The target, regulatory protein RecX from Agrobacterium fabrum: MEFDGEAQAVEPTSRMLSWARNSALYRLQQRMMTEKQLRDAIMRKAREKFEDIGPAQVKALGEFAVTFAYGIKALDDTAYAEITVRSGQRSGKSKRGLAQKLQIKGVARETATAALQETNDLVAAVIFARKRAFGPYRRVEPDEKRKAKEFSAFARNGFSFEIGAKVMAMTTEEAEDILSDAPL

The starting binder, a nanobody: QVQLQESGGGLVQAGGSLRLSCAASERSFSKYNMGWYRQAPGKEREFVATITDDGKTYYADSVKGRFTISRDNAKNTVYLQMNSLKPEDTAVYYCAAFGFVDGDDRFYWGQGTQVTVSS

A model of the two together, with the target as the first chain:
Amino acid sequence: MEFDGEAQAVEPTSRMLSWARNSALYRLQQRMMTEKQLRDAIMRKAREKFEDIGPAQVKALGEFAVTFAYGIKALDDTAYAEITVRSGQRSGKSKRGLAQKLQIKGVARETATAALQETNDLVAAVIFARKRAFGPYRRVEPDEKRKAKEFSAFARNGFSFEIGAKVMAMTTEEAEDILSDAPL
Amino acid sequence: QVQLQESGGGLVQAGGSLRLSCAASERSFSKYNMGWYRQAPGKEREFVATITDDGKTYYADSVKGRFTISRDNAKNTVYLQMNSLKPEDTAVYYCAAFGFVDGDDRFYWGQGTQVTVSS
Repeated sequence: MEFDGEAQAVEPTSRMLSWARNSALYRLQQRMMTEKQLRDAIMRKAREKFEDIGPAQVKALGEFAVTFAYGIKALDDTAYAEITVRSGQRSGKSKRGLAQKLQIKGVARETATAALQETNDLVAAVIFARKRAFGPYRRVEPDEKRKAKEFSAFARNGFSFEIGAKVMAMTTEEAEDILSDAPL
Repeated sequence: QVQLQESGGGLVQAGGSLRLSCAASERSFSKYNMGWYRQAPGKEREFVATITDDGKTYYADSVKGRFTISRDNAKNTVYLQMNSLKPEDTAVYYCAAFGFVDGDDRFYWGQGTQVTVSS
């Protein structure tokens, strides 16, 4: 007696594979994605889309989508990291904040470290201060409560105390010199 | 929202040249990476070339040495110079903008311009 019983199917069906390919194409055209983001999105949606899908099939669809995406050159976690870091520096993000973002997005540690190698937290902190009207960009005289708020904001955004203190003590002219010298 | 408009497509003989342009309606144009993609009938949209916000260029293997991407930030325009055209380059060419500008991770696409290379 051949009994396969309730053994879960290991191979995705042809319908599942066609769906995964089309879903990956759609997603990759909407936004930049890491390998992890694509895999996780396909796996999550496969569980919603196919009522009787088994865990092995879900995993296989995620890997199929990733393999397909590499085949059409639609994934590049190194490029993702470099673009993320460069954009983040221009918007005043700290090295620590960018490292956490890349980790959450699933970028490998070595790739993230390489992309972060030339970041400059002093420049980023000046940009951050300009956007928040902190330190040299204040529009009003600060009291001690305001200064404490500013230090807390720098710390919460991943800047060292030294960097935050330096930026808060700058003149507007010093801050603008830093920005004009930046390669950003 | 970034709005993109391609131009410069047309019919050209094999071995010929075309220059595509893509105008952007966006003041932050210089912060975007820009790219060209193409889609032939019955095929998936495929990568052709990218120029980053800092001017680095990347090309698909099938077009290296024949196509050149460039940008003019003063005119909010990206270009694709296409030389030594082949019938296999026949496609609708799309301009794209991307790059996490203000935290926005979306791709923005133009409407496309037709390039037809006759043998």

The site on RecX is mostly helical. One part runs from L25 through Q29 and Q30 into a loop bearing R31 and M32. Another offers the nonpolar surfaces of A79, Y80 and I83, along with acidic E82 and basic R86 and R90. The nanobody's CDR3 lies against target Q29 to M32 and reaches I83, while CDR2 meets the charged helix residues. Numbering is sequential along each chain and follows no antibody scheme.

All structures and outcomes here are computed, and none has been checked by experiment. Each candidate is made from, and compared with, the parent sequence, meaning the best design so far.

## F100Y

What does an added hydroxyl do at CDR3 position 100? With F100Y, predicted binding is greatly reduced. In the parent sequence, F100 rests among target M32, Y80, I83 and T84, and its backbone hydrogen bonds to S87. The tyrosine candidate cannot be placed reliably on RecX. Burying a hydroxyl without a partner is costly, which may be the trouble in this largely nonpolar patch. F100 stays.

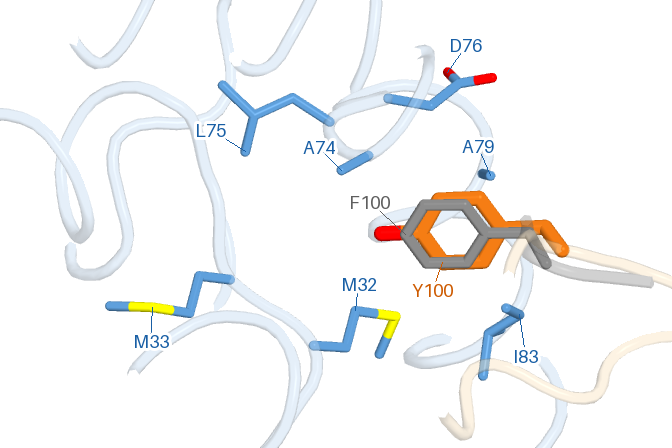
F100Y near target M32, A79 and I83, with the parent overlaid on the new pose, the old side chain in gray, the new one in orange and target residues in blue. Each close-up shows one of several predicted models, with close polar atoms joined by dashes; a bond that most other predictions lack is treated as absent in the text.

## N33T and D104E

How do two conservative changes fare together, N33T in CDR1 and D104E in CDR3? The pair is computed to be strongly unfavorable. Binder N33 lies against target I83, while D104 has no lasting contact with RecX. The candidate has no dependable pose, so its contacts cannot tell us which change is responsible. The parent sequence stands.

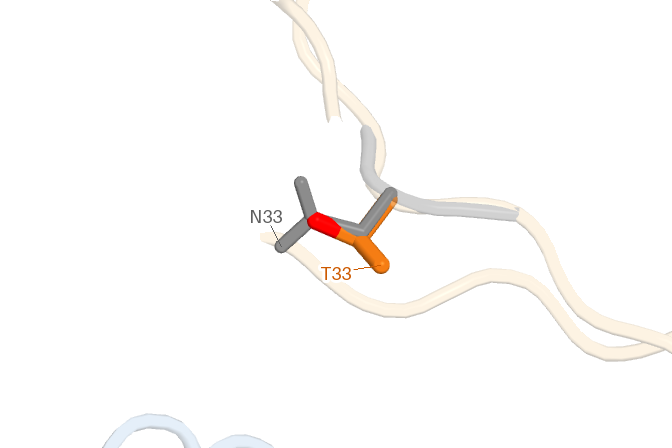
N33T with the parent overlaid on the new pose and no target residue near enough to draw.

## F107Q

What if F107Q trades a CDR3 ring for a polar amide? Predicted binding is essentially unchanged. F107 lies along target Q29, Q30, R31 and M32 and shares a backbone hydrogen bond with Q30. Glutamine touches only Q29 and R31, and the nanobody sits differently. Because the pose shifts, the tie does not show that the two side chains do the same job. The change is not kept.

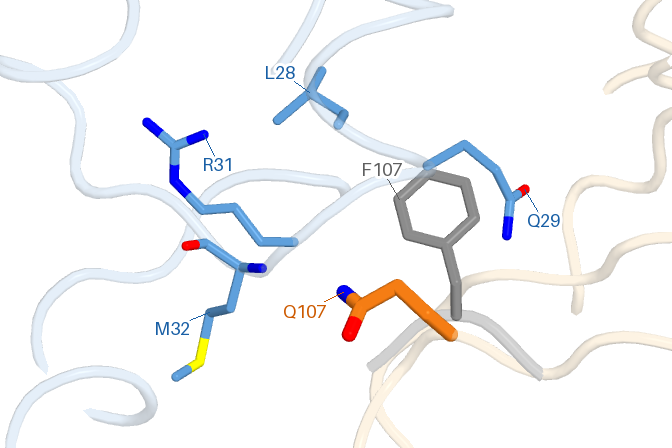
F107Q beside target L28, Q29, R31 and M32, with the parent superimposed on the new pose.

## R106P

One position earlier in CDR3, what follows from R106P? The modelled interaction gets much weaker. Binder R106 only grazes target Q30 and R31, yet with proline no convincing complex forms. Its neighbors D105 and F107 make backbone hydrogen bonds to target M32 and Q30, so proline's restricted geometry may distort a stretch that binds through its main chain. Arginine remains.

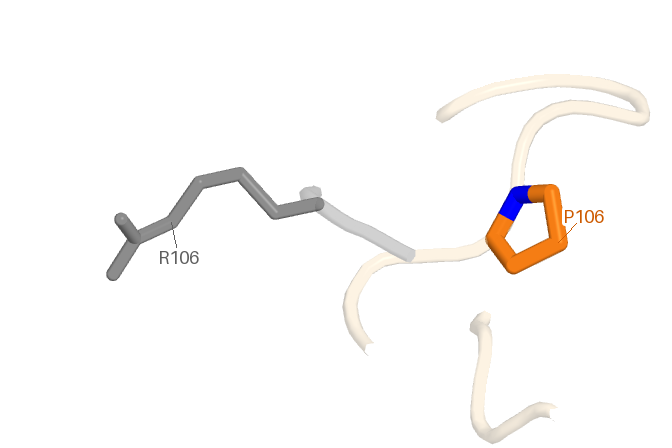
R106P with the parent laid over the new pose and no target residue within drawing range.

## N33T

And what does N33T do by itself? Predicted affinity is slightly higher, and this candidate becomes the parent sequence. Threonine leans on target I83, as asparagine does, while binder F100 loses its contact with T84 in this model. Threonine's methyl group may suit the isoleucine better, although the contacts show no clear gain. The earlier loss with the pair now points to D104E, alone or in combination.

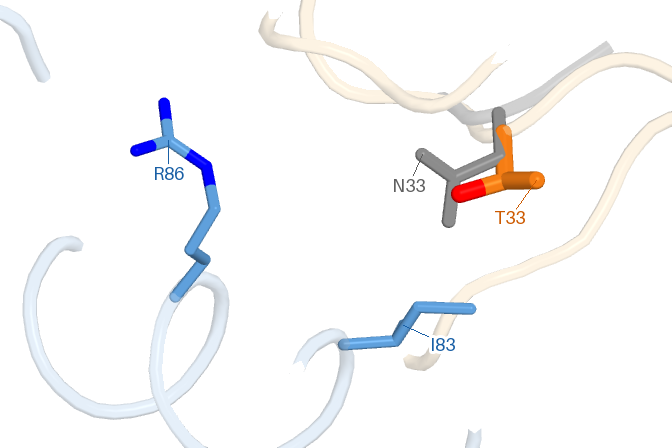
N33T beside target I83 and R86.

## Y58R

How does RecX respond when Y58R puts a positive charge in CDR2? Predicted binding is greatly improved. Tyrosine offers a hydrogen bond to target E82, whereas arginine forms salt bridges with D76 and E82 and lies against A79. Framework E44 also picks up contact with target F68. Arginine probably suits this spot because its charged tip reaches the carboxylates while its long stem covers the alanine. Y58R joins N33T in the parent sequence.

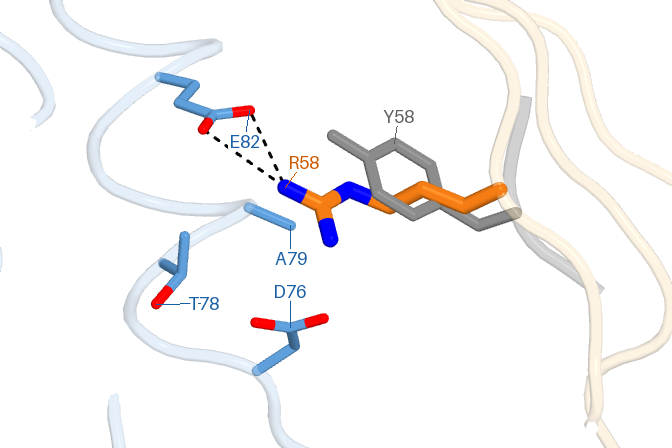
Y58R among target D76, T78, A79 and E82.

## D54Y and D105T

What happens when two aspartates are replaced, through D54Y in CDR2 and D105T in CDR3? This candidate is far inferior by the score. In the parent sequence, D54 forms a salt bridge with target R86, and D105 forms one with R31. Neither replacement carries a charge, and no reliable pose emerges. Lost charge pairing is a likely cause, though the effect cannot be divided between the changes. Both aspartates stay.

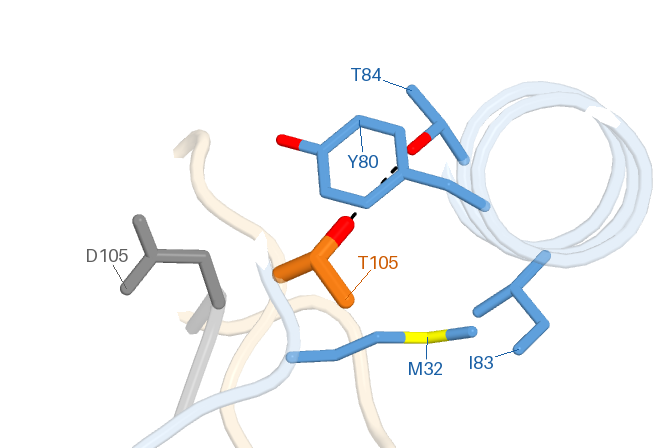
D105T near target M32, Y80, I83 and T84, with the parent overlaid on the new pose.

## K56R and D104E

Where does a candidate land with K56R in CDR2 and D104E in CDR3, both preserving charge? Its predicted affinity is much lower. The nanobody adopts another pose: the salt bridge from binder K56 to target E82 gives way to a glancing contact between R56 and target G71, and E104 rests on target S14. Both candidates containing D104E have fared badly, which casts suspicion on it, though the parent's contacts offer no reason. Neither change is adopted here.

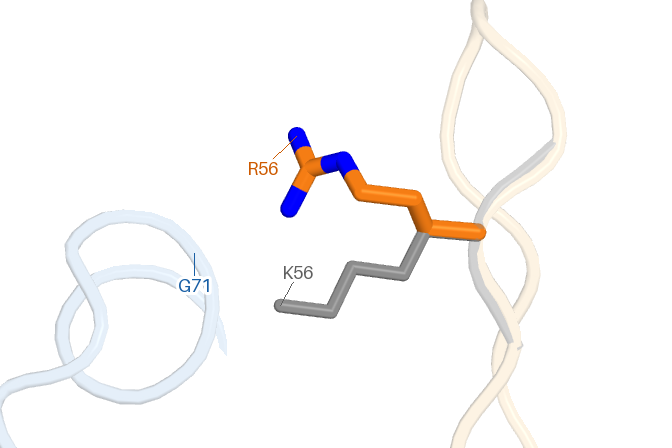
K56R near target G71, with the parent superimposed on the new pose.

## K56R and F107R

Suppose K56R comes with F107R in CDR3 instead? The modelled interaction gets slightly stronger, and both changes enter the parent sequence. R56 keeps lysine's salt bridge to target E82 and adds one to E118. R107 preserves the ring's contacts from target Q29 to M32 and the backbone bond with Q30, and it adds a hydrogen bond to the backbone of L28. Each arginine seems to do the old job while reaching a further partner, but neither can be credited alone.

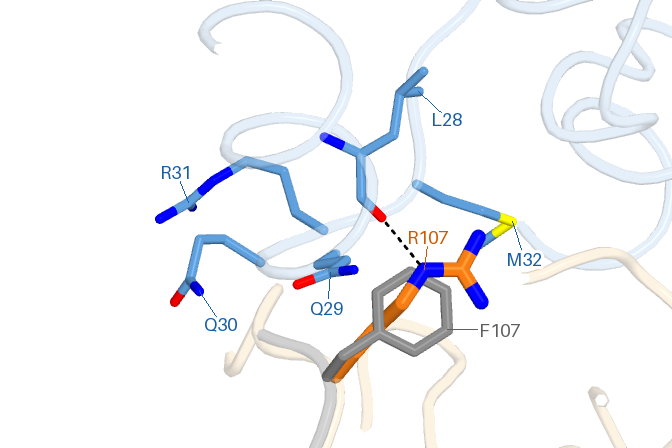
F107R alongside target L28, Q29, Q30, R31 and M32.

## R106L and R107E

What comes of changing the adjacent CDR3 arginines with R106L and R107E? Predicted binding is sharply reduced. R106 merely brushes target Q30, whereas R107 engages the stretch from L28 to M32, and the new candidate has no trustworthy placement. Glutamate is shorter and its side chain cannot donate a hydrogen bond to the target backbone, so R107E is a plausible cause, though R106L may contribute. The arginines are retained.

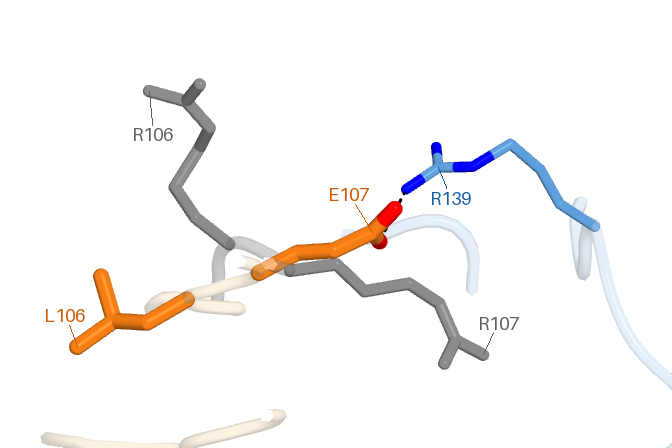
R106L and R107E with target R139, the parent overlaid on the new pose.

## T33M and F100I

How do two nonpolar replacements perform, T33M in CDR1 and F100I in CDR3? Together they are computed to be highly unfavorable. M33 keeps contact with target I83 and also reaches A79. I100 retains target Y80 and the backbone bond to S87 but loses M32, I83 and T84.

Elsewhere, binder K31 loses its backbone bond to target R90, and E44 leaves target L25 and F68. Binder K31 and R56 also sit near the like charges of R90 and R86. Isoleucine may fill the ring's space poorly, or methionine may nudge the interface out of place. Both changes are dropped.

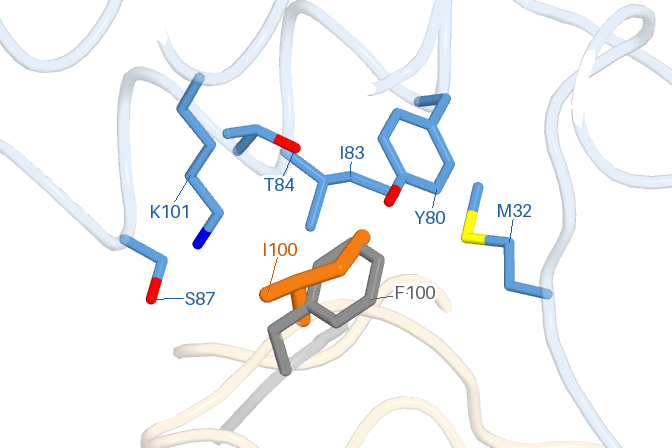
F100I among target M32, Y80, I83, T84 and S87.

## F100L

What about leucine there, with F100L as the only change? Predicted affinity is lower. L100 holds on to target M32, T84 and the backbone bond to S87, but gives up Y80 and I83. Binder R56 loses its bridge to target E118 and comes near R86, and framework contacts with target F68 and K73 disappear. Being nonpolar is apparently not enough, and phenylalanine's broad ring may be needed to span this patch. The parent sequence keeps F100.

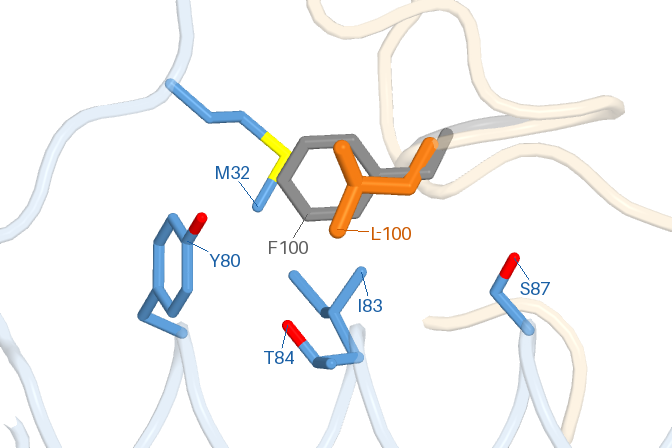
F100L with target M32, Y80, I83, T84 and S87.

## D105Y

What does an aromatic side chain do at CDR3 position 105? With D105Y, the modelled interaction gets far weaker. Aspartate lies against target R31 and pairs with its charge, while the tyrosine candidate finds no well-defined pose. This single change shows that the position matters in the predictions, whether through lost charge, added bulk or both. D105 stays.

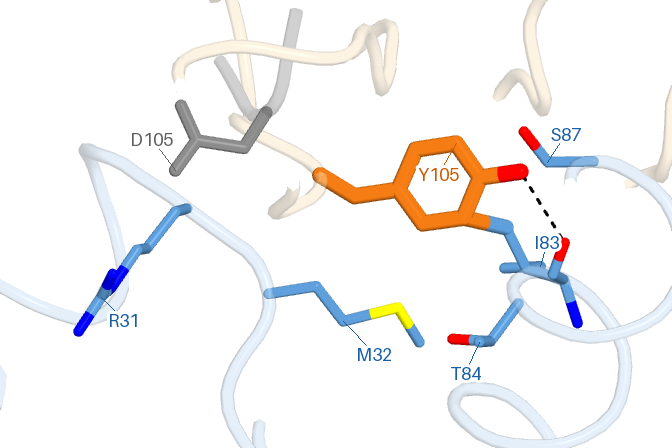
D105Y near target R31, M32, I83, T84 and S87.

## S28T

Does an extra methyl group in CDR1, from S28T, make a difference? Predicted binding is about unchanged. Neither serine nor threonine makes a persistent contact with RecX. Elsewhere, binder F47 gains a backbone hydrogen bond with target I72, and D61 a salt bridge with K73, while R58 gains contact with target D76 but loses its bridge to E82. These shifts may offset one another, and the change is not carried forward.

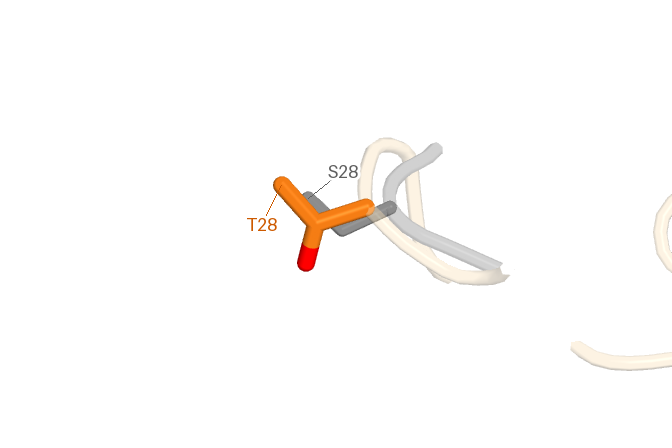
S28T, with no target residue close enough to show.

## What RecX asks of a binder

The best design overall carries N33T, K56R, Y58R and F107R, and is far superior to the start by the score: QVQLQESGGGLVQAGGSLRLSCAASERSFSKYTMGWYRQAPGKEREFVATITDDGRTRYADSVKGRFTISRDNAKNTVYLQMNSLKPEDTAVYYCAAFGFVDGDDRRYWGQGTQVTVSS

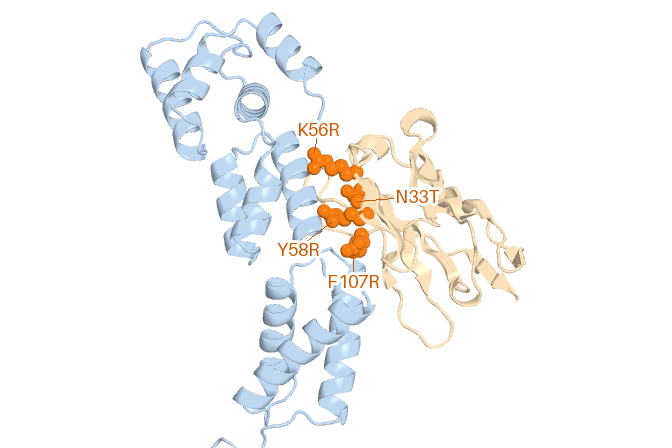
The whole final complex, with RecX in pale blue, the nanobody in pale orange and the side chains changed by N33T, K56R, Y58R and F107R as orange spheres.

The predictions favor a nonpolar center, with binder F98 and F100 covering target M32 and I83. Phenylalanine is preferred at 100 over tyrosine or leucine, and threonine has a small edge over asparagine at 33. Position 107 accepts phenylalanine or arginine along target Q29 to M32, with a backbone bond to Q30. Framework E44, F47 and W109 extend the contact surface, though they, like F98, are never varied.

Around that center, the predictions favor complementary charges. Arginine at 58, facing target E82, gives the clearest gain, and R56 pairs with E82 and E118. Binder D53 and D54 meet target R86, D53 also reaches R90, and D105 pairs with R31. The changes to avoid are those that reshape the ring at 100, put proline at 106 or remove the aspartate at 105. D104E, D54Y, R106L, R107E and T33M also call for caution, although each appears only alongside another change.